The target is a DUF4440 domain-containing protein from Caenorhabditis. The site considered here combines one side of a helix with several strands and their neighbouring loops, and the binder is a nanobody of 121 residues.

Target sequence: MASYTAQPNANNFPEAEAVLKPQFLACAKAADDEQWDVLEGFYHPHGVLVHKDKEAVYGNKAITAYVAKFAEASGKSVATFSNTKYGGTGDYLIVTTDVSTKTEKMGTVNAKILQIWKKEGDRHLIYHDEFEITA

Starting nanobody: EVQLVESGGGLVQPGGSLTLSCAASGFSVSDYVMAWYRQAPGKKRELVAGIFYNGPPFYADSVKGRFTISRDNAKNSVYLQMNSLRAEDTAVYYCAAFNFFSGGPGPADYWGQGTLVTVSS

Modelled complex:
């Protein structure tokens, strides 16, 4: 039985992609460029970063510290995304994607990502950012 | 008390093989990214190989295809199989542990004392 019979991206509406894609890519670029102040601004103050089946980090500042610590170990990196899907409903928009990150010091690190972006006023912020490191 | 104890270093001829071991105590290797670093005389310490706590390994380009990292959670140990050794692999090899969620200082939370590997005719 496939675990995706009730998919989180029930509608792949152009509206969801139009809202999320520019922000998702800008967030990824901020991380690649090690612009930690900018990266922190993409996360909700009450957001969480989840390493699937392991641990979670609460809050935009702690999430940014985690990413910065990984960047110290990996060196400069460039992320490439594939199989990206946008969806969601109401105030919550969703992006799922595969990512391949080419790093200076750790080779290529692959992951699956699920992010839920929550509307806060006139913008969306990352409320749930879940990743699973893959082969 | 946290300790990382490396063993298995020694003198080996070019083209030879060695297995390094790292025994951890005071924490579980399954909760950390475990890695091997090396430092040759007059050079900066550099990453050699690592393994994520869910299993995926990663390698420096200079050793990829020749070195293999592995982890044995039951023995709380990490291993580095080094094949096709070259003179430039001569270094002190260090075991290291990282917990990125802890927010601790620097790129590694814990370091071992090191084990010397000499590749020489």
């Amino acid at each position: 039985m496939a675990s995706y019979t009730a998919q989180p991206n029930a509608n792949n509406f152009p509206e969801a992609e139009a809202v999320l894609k520019p922000q998702f890519l800008a967030c990824a670029k901020a991380a690649d460029d090690e612009q930690w102040d900018v990266l922190e601004g993409f996360y909700h103050p009450h957001g969480v970063l989840v390493h699937k089946d392991k641990e979670a980090v609460y809050g935009n500042k702690a999430i940014t510290a985690y990413v910065a610590k990984f960047a110290e170990a990996s060196g400069k990196s460039v992320a490439t995304f594939s199989n990206t899907k946008y969806g969601g409903t109401g105030d919550y928009l969703i992006v799922t994607t595969d990512v391949s990150t080419k790093t200076e010091k750790m080779g290529t690190v692959n992951a699956k990502i699920l992010q839920i972006w929550k509307k806060e006023g006139d913008r969306h912020l990352i409320y749930h950012d879940e990743f699973e490191i893959t082969a | 008390e946290v300790q990382l104890v490396e063993s298995g270093g020694g003198l080996v001829q070019p083209g030879g093989s060695l297995t390094l071991s790292c025994a951890a105590s005071g924490f579980s290797v399954s909760d950390y990214v475990m890695a091997w670093y090396r430092q040759a005389p007059g050079k900066k310490r550099e990453l050699v190989a690592g393994i994520f706590y869910n299993g995926p390994p990663f390698y420096a380009d200079s050793v990829k295809g020749r070195f293999t990292i592995s982890r044995d959670n039951a023995k709380n140990s990490v291993y580095l199989q080094m094949n096709s050794l070259r003179a430039e692999d001569t270094a002190v090899y260090y075991c290291a542990a990282f917990n990125f969620f802890s927010g601790g200082p620097g790129p590694a939370d814990y370091w071992g004392q090191g084990t010397l590997v000499t590749v020489s005719s």

All structures and binding outcomes here are computed, not measured. Residues are numbered sequentially along each chain, not by an antibody scheme. Each design is compared with the best so far, called the reference. The first reference is the starting nanobody, which has no reliable modelled position on the target, so its contacts are unknown.

The first design, p.Ser102His, replaces a small polar side chain in the binder's CDR3 loop with a ring. It is predicted to bind worse. Its placement on the target is also uncertain, so contacts cannot explain why.

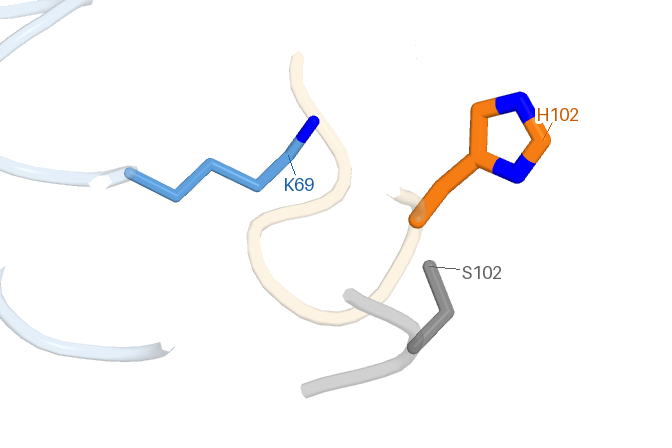
The p.Ser102His swap, with the old side chain in gray, the new one in orange and target Lys69 in blue. Only one of the repeated predictions is pictured each time, with dashes for its possible hydrogen bonds; some don't hold up in repeat predictions, and the text doesn't count them.

Also in CDR3, p.Gly104Tyr puts a large aromatic residue where a flexible glycine was. This is predicted to impair binding. Glycine permits backbone shapes that tyrosine disfavors, but with neither design reliably placed, that explanation is a guess.

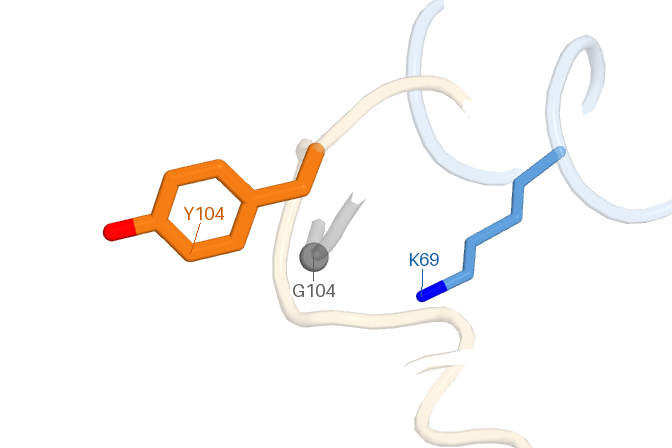
The p.Gly104Tyr swap with target Lys69.

In CDR2, p.Asn54Val/p.Phe58Val exchanges an amide and an aromatic ring for valines. The pair is predicted to be harmful. No dependable interface emerges, and the effects of the two swaps cannot be separated.

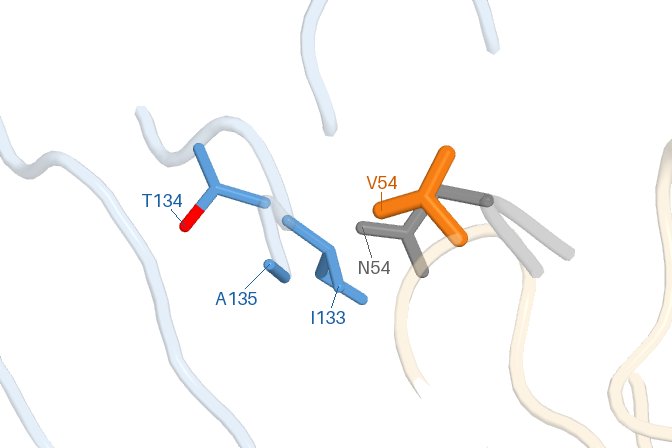
The p.Asn54Val swap with target Ile133, Thr134 and Ala135, the old binder overlaid on the new pose.

Back in CDR3, p.Phe101Thr trades a hydrophobic ring for a small polar side chain. The design is predicted to bind worse, and its position remains too uncertain to suggest a cause.

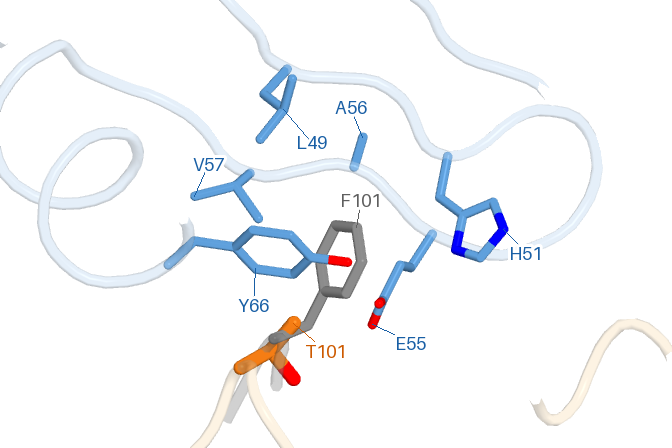
The p.Phe101Thr swap with target residues including His51, Glu55, Val57 and Tyr66.

The swap p.Asn54Phe gives CDR2 an extra aromatic ring. It is predicted to impair binding, again with no trustworthy contacts to inspect. Both designs with a hydrophobic residue here have fared poorly, which may point to a role for the polar amide.

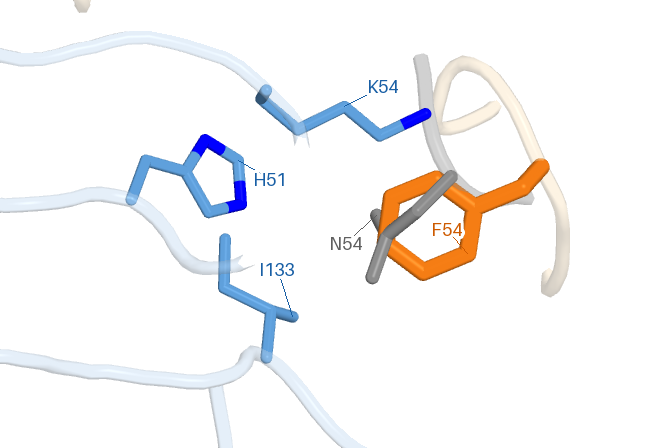
The p.Asn54Phe swap with target His51, Lys54 and Ile133.

Near the start of CDR3, p.Phe98Ile replaces a ring with a smaller, branched hydrocarbon. This is predicted to improve binding greatly, and the design becomes the reference. The nanobody now has a credible position on the target, yet its Ile98 only grazes target Lys69. So little contact cannot readily explain the gain; isoleucine may instead help CDR3 adopt a shape that suits the site.

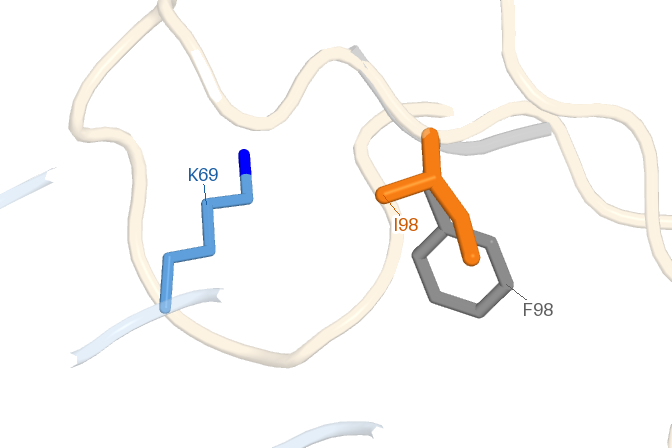
The p.Phe98Ile swap with target Lys69.

With Ile98 in place, p.Phe101Leu/p.Gly106Asp alters two CDR3 residues. Binder Phe101 rests against target His51, Glu55, Ala56, Val57 and Tyr66, while binder Gly106 brushes target Lys69 and Glu72. Together the swaps are predicted to be harmful.

Leu101 keeps only target Glu55, Val57 and Tyr66, and Asp106 just reaches Lys69. The backbone of binder Ser102 gains a hydrogen bond to that lysine, but binder Asp109 loses its salt bridge to it. The added negative charge may disturb this arrangement, though neither swap is tested alone.

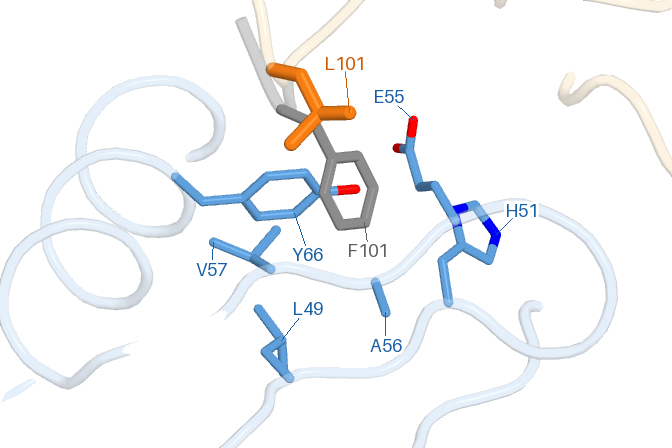
The p.Phe101Leu swap with target residues including His51, Glu55, Val57 and Tyr66.

In CDR2, p.Pro56Val replaces a proline lying against target Ile133 and Thr134. The design is predicted to bind better and takes over as the reference. Valine touches the same residues, while binder Phe52 gains contact with target Met106. Removing proline's backbone constraint may let the loop settle more closely while keeping a compact hydrophobic side chain.

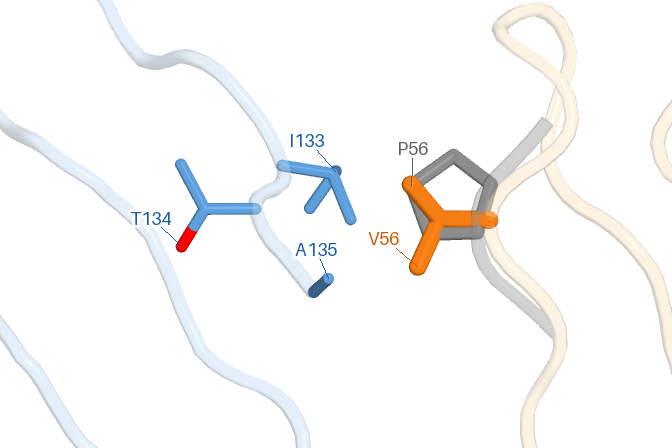
The p.Pro56Val swap with target Ile133, Thr134 and Ala135.

The pair p.Phe100Arg/p.Asp109Pro changes CDR3 residues that face the target's helix. Binder Phe100 nestles against Tyr66, Lys69, Phe70 and Ala73 there, and binder Asp109 forms the salt bridge with Lys69. This design is predicted to bind far worse, and it can no longer be placed reliably. Arginine would bring a positive charge to a largely hydrophobic patch beside a lysine, while proline removes that lysine's acidic partner and restricts the backbone. Either or both could be responsible.

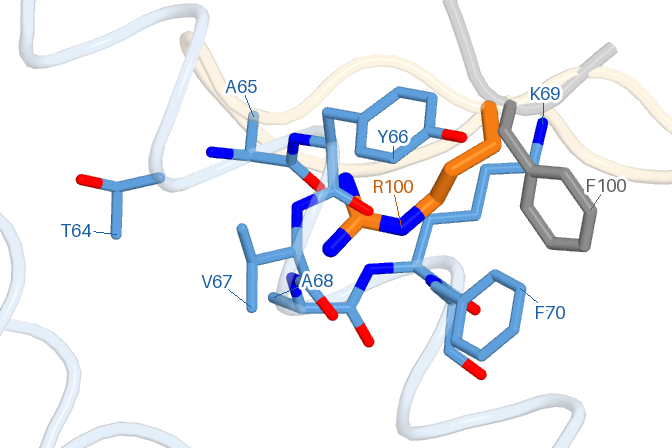
The p.Phe100Arg swap overlaid on the earlier design's pose, with target residues including Tyr66, Lys69 and Phe70.

In p.Phe52Val/p.Pro107Gln, the CDR2 phenylalanine being replaced contacts target Phe70, Met106, Val109 and Ile133, whereas the CDR3 proline only skims target Lys69 and Glu72. The combination is predicted to impair binding severely and leaves no dependable pose. Valine is probably too short to fill that hydrophobic patch, although losing proline's stiffness could also matter.

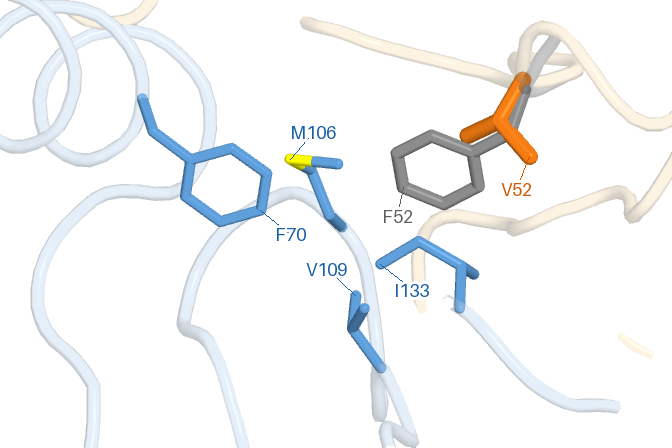
The p.Phe52Val swap overlaid on the earlier design's pose, with target Phe70, Met106, Val109 and Ile133.

The swap p.Ser102Asn lengthens a CDR3 side chain that hydrogen-bonds to target Lys69. It is predicted to be harmless, with no clear gain, so the reference keeps serine. Asparagine makes only a glancing contact with the lysine, suggesting that this hydrogen bond contributes little.

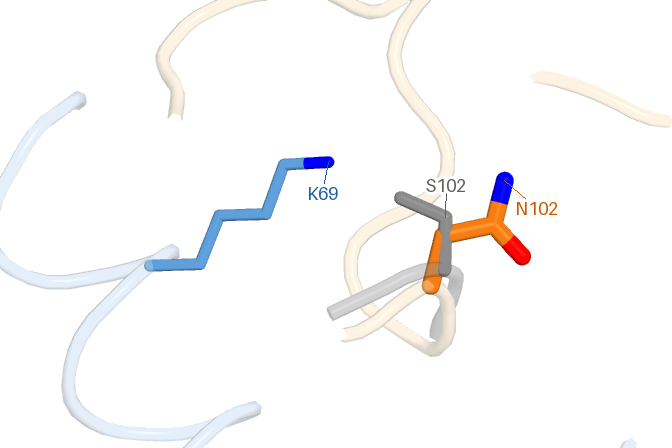
The p.Ser102Asn swap with target Lys69.

With p.Phe101Ile, a branched side chain replaces the ring that spans target His51, Glu55, Ala56, Val57 and Tyr66. Predicted binding is about the same, and the reference stands. Isoleucine retains Glu55, Val57 and Tyr66. Elsewhere, binder Tyr53 gains packing against target Glu55, and the backbone of binder Gly106 loses a hydrogen bond to target Glu72. The ring appears dispensable here, perhaps because these changes offset one another.

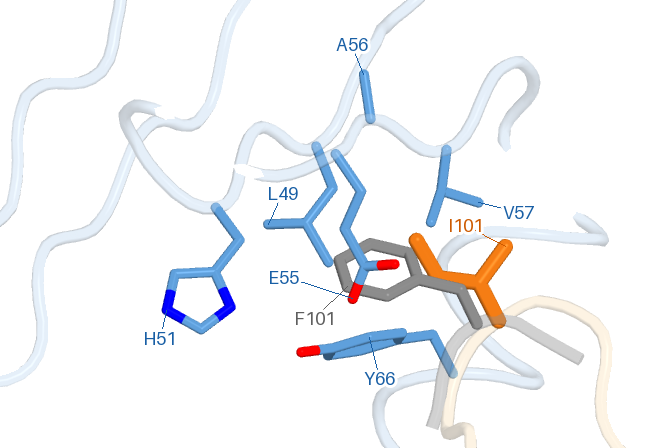
The p.Phe101Ile swap with target residues including His51, Glu55, Val57 and Tyr66.

The swap p.Val56Trp greatly enlarges the CDR2 residue that sits against target Ile133 and Thr134. It is predicted to be harmful. Tryptophan keeps both neighbours and also reaches target Ala135, so lost contacts do not account for the result. Its bulk may be awkward to accommodate at the end of the target chain.

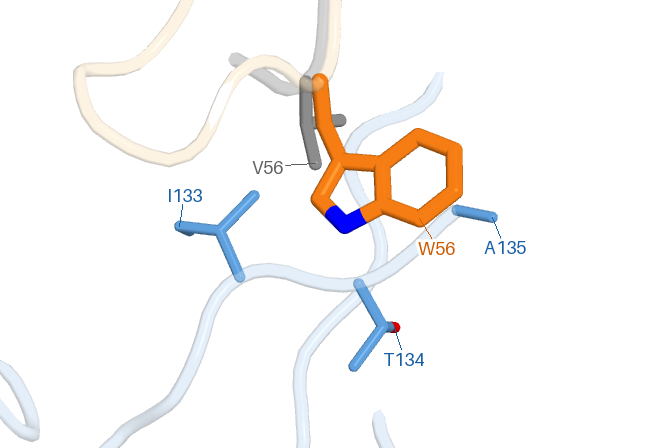
The p.Val56Trp swap with target Ile133, Thr134 and Ala135.

Two CDR3 side chains shrink in p.Asn99Ser/p.Phe101Ala. Binder Asn99 hydrogen-bonds through its backbone to target Lys69, and binder Phe101 covers target His51, Glu55, Ala56, Val57 and Tyr66. The pair is predicted to be helpful, and both swaps enter the reference.

Ser99 preserves the backbone bond, while Ala101 touches only target Tyr66. Binder Tyr53 now leans on target Glu55, and the backbone of Ser30 in CDR1 gains a hydrogen bond to target Lys54. The bond between binder Gly106 and target Glu72 disappears. A slimmer CDR3 may let the other loops approach the target's strands, but neither swap can be credited alone.

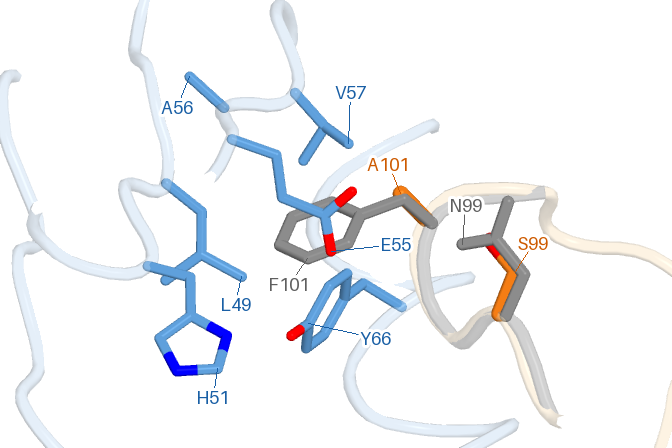
The p.Asn99Ser/p.Phe101Ala swaps with target residues including His51, Glu55, Val57 and Tyr66.

The swap p.Gly103His adds a side chain to a CDR3 residue in faint contact with target Lys69. It is predicted to be neutral and is not carried forward. Histidine finds no consistent partner on the target, which fits a position at the margin of the interface.

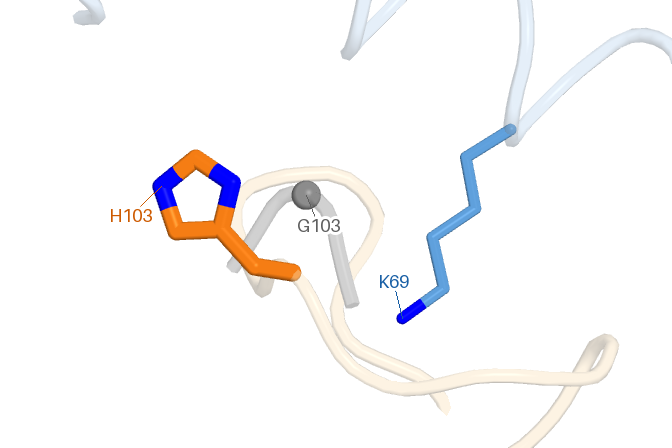
The p.Gly103His swap with target Lys69.

In CDR2, p.Tyr59Arg changes a residue whose backbone hydrogen-bonds to the backbone of target Gly107. The design is predicted to bind about as well as the reference, which keeps tyrosine. Arginine makes the same bond, and the swap is probably tolerated because that interaction does not use the side chain.

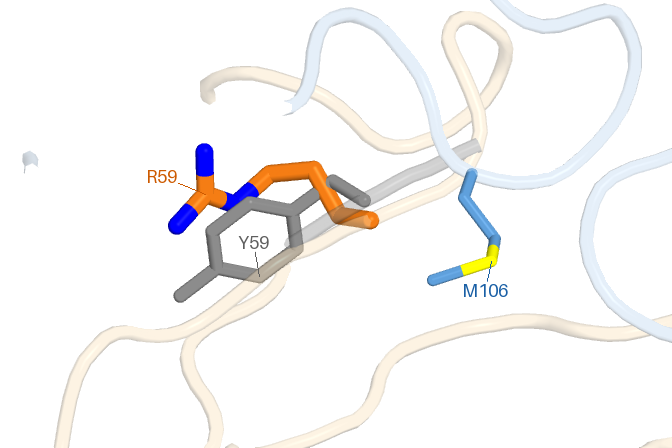
The p.Tyr59Arg swap with target Met106.

The pair p.Phe52Leu/p.Ala101Lys replaces the CDR2 ring that meets target Phe70, Met106, Val109 and Ile133, along with the CDR3 alanine beside target Tyr66. It is predicted to be very harmful.

Leu52 retains only target Val109. Lys101 lies along target Glu55 and Val57 and hydrogen-bonds to the backbone of Ala56. Meanwhile, binder Leu47 loses contact with target Met106, and binder Tyr53 loses both its packing against target Lys54 and its hydrogen bond to Glu55. Leucine may underfill the hydrophobic patch, and lysine may displace Tyr53; their shares of the damage are unknown.

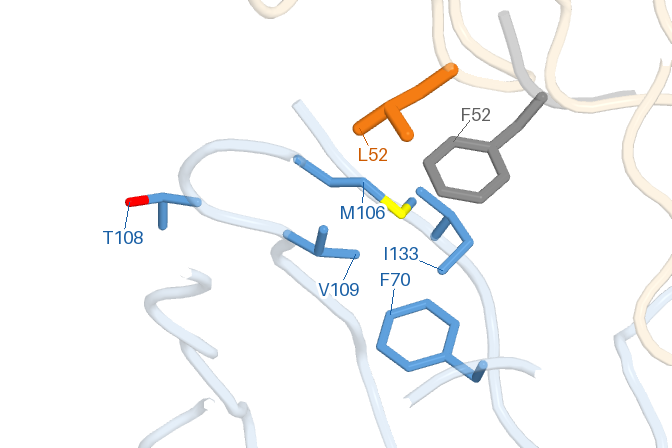
The p.Phe52Leu swap with target residues including Phe70, Met106, Val109 and Ile133.

The best design in the series carries p.Pro56Val/p.Phe98Ile/p.Asn99Ser/p.Phe101Ala. It is predicted to bind far better than the starting nanobody, and its interface is modelled with confidence.

Final nanobody: EVQLVESGGGLVQPGGSLTLSCAASGFSVSDYVMAWYRQAPGKKRELVAGIFYNGVPFYADSVKGRFTISRDNAKNSVYLQMNSLRAEDTAVYYCAAISFASGGPGPADYWGQGTLVTVSS

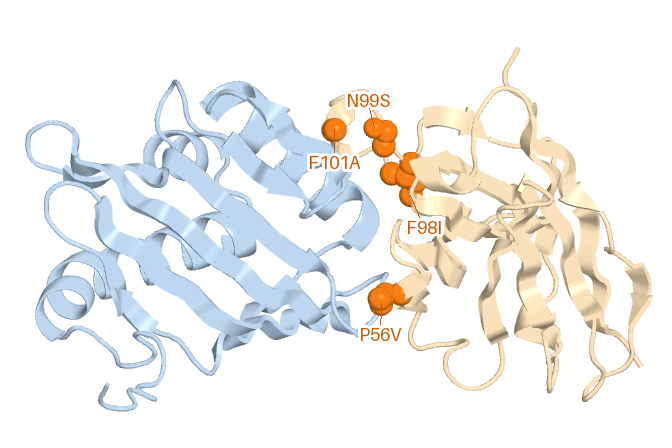
The whole final complex, with the target in pale blue, the binder in pale orange and side chains that differ from the start as orange spheres.

Against this target, the predictions favor two aromatic anchors. Binder Phe52 fills the patch formed by target Phe70, Met106, Val109 and Ile133, while binder Phe100 lies on the helix at Tyr66, Lys69, Phe70 and Ala73. Every design that replaces either ring is predicted to bind far worse, although each also carries a second swap. Binder Phe58 and framework Leu47 add hydrophobic cover over target Met106.

Polar contacts surround this core in the model. Target Lys69 pairs with binder Asp109 and hydrogen-bonds to binder Ser102 and the Ser99 backbone. Target Lys54 pairs with binder Asp31 and bonds to the Ser30 backbone. Binder Tyr53 hydrogen-bonds to target Glu55, and binder Asn54 to the backbone of target Ile133. This arrangement argues for keeping acidic partners for both lysines and hydrogen-bonding side chains at binder positions 53 and 54.

Elsewhere on the binder, the predictions favor modest size: isoleucine at 98, valine at 56, and serine at 99 together with alanine at 101. Positions 59, 102 and 103 each tolerate a swap without benefit, though histidine at 102 fares poorly in the starting nanobody. The changes to avoid are shrinking or charging the anchors, making position 54 hydrophobic, and adding a large ring at 56 or 104. A side chain that touches more of this target is not necessarily predicted to bind better.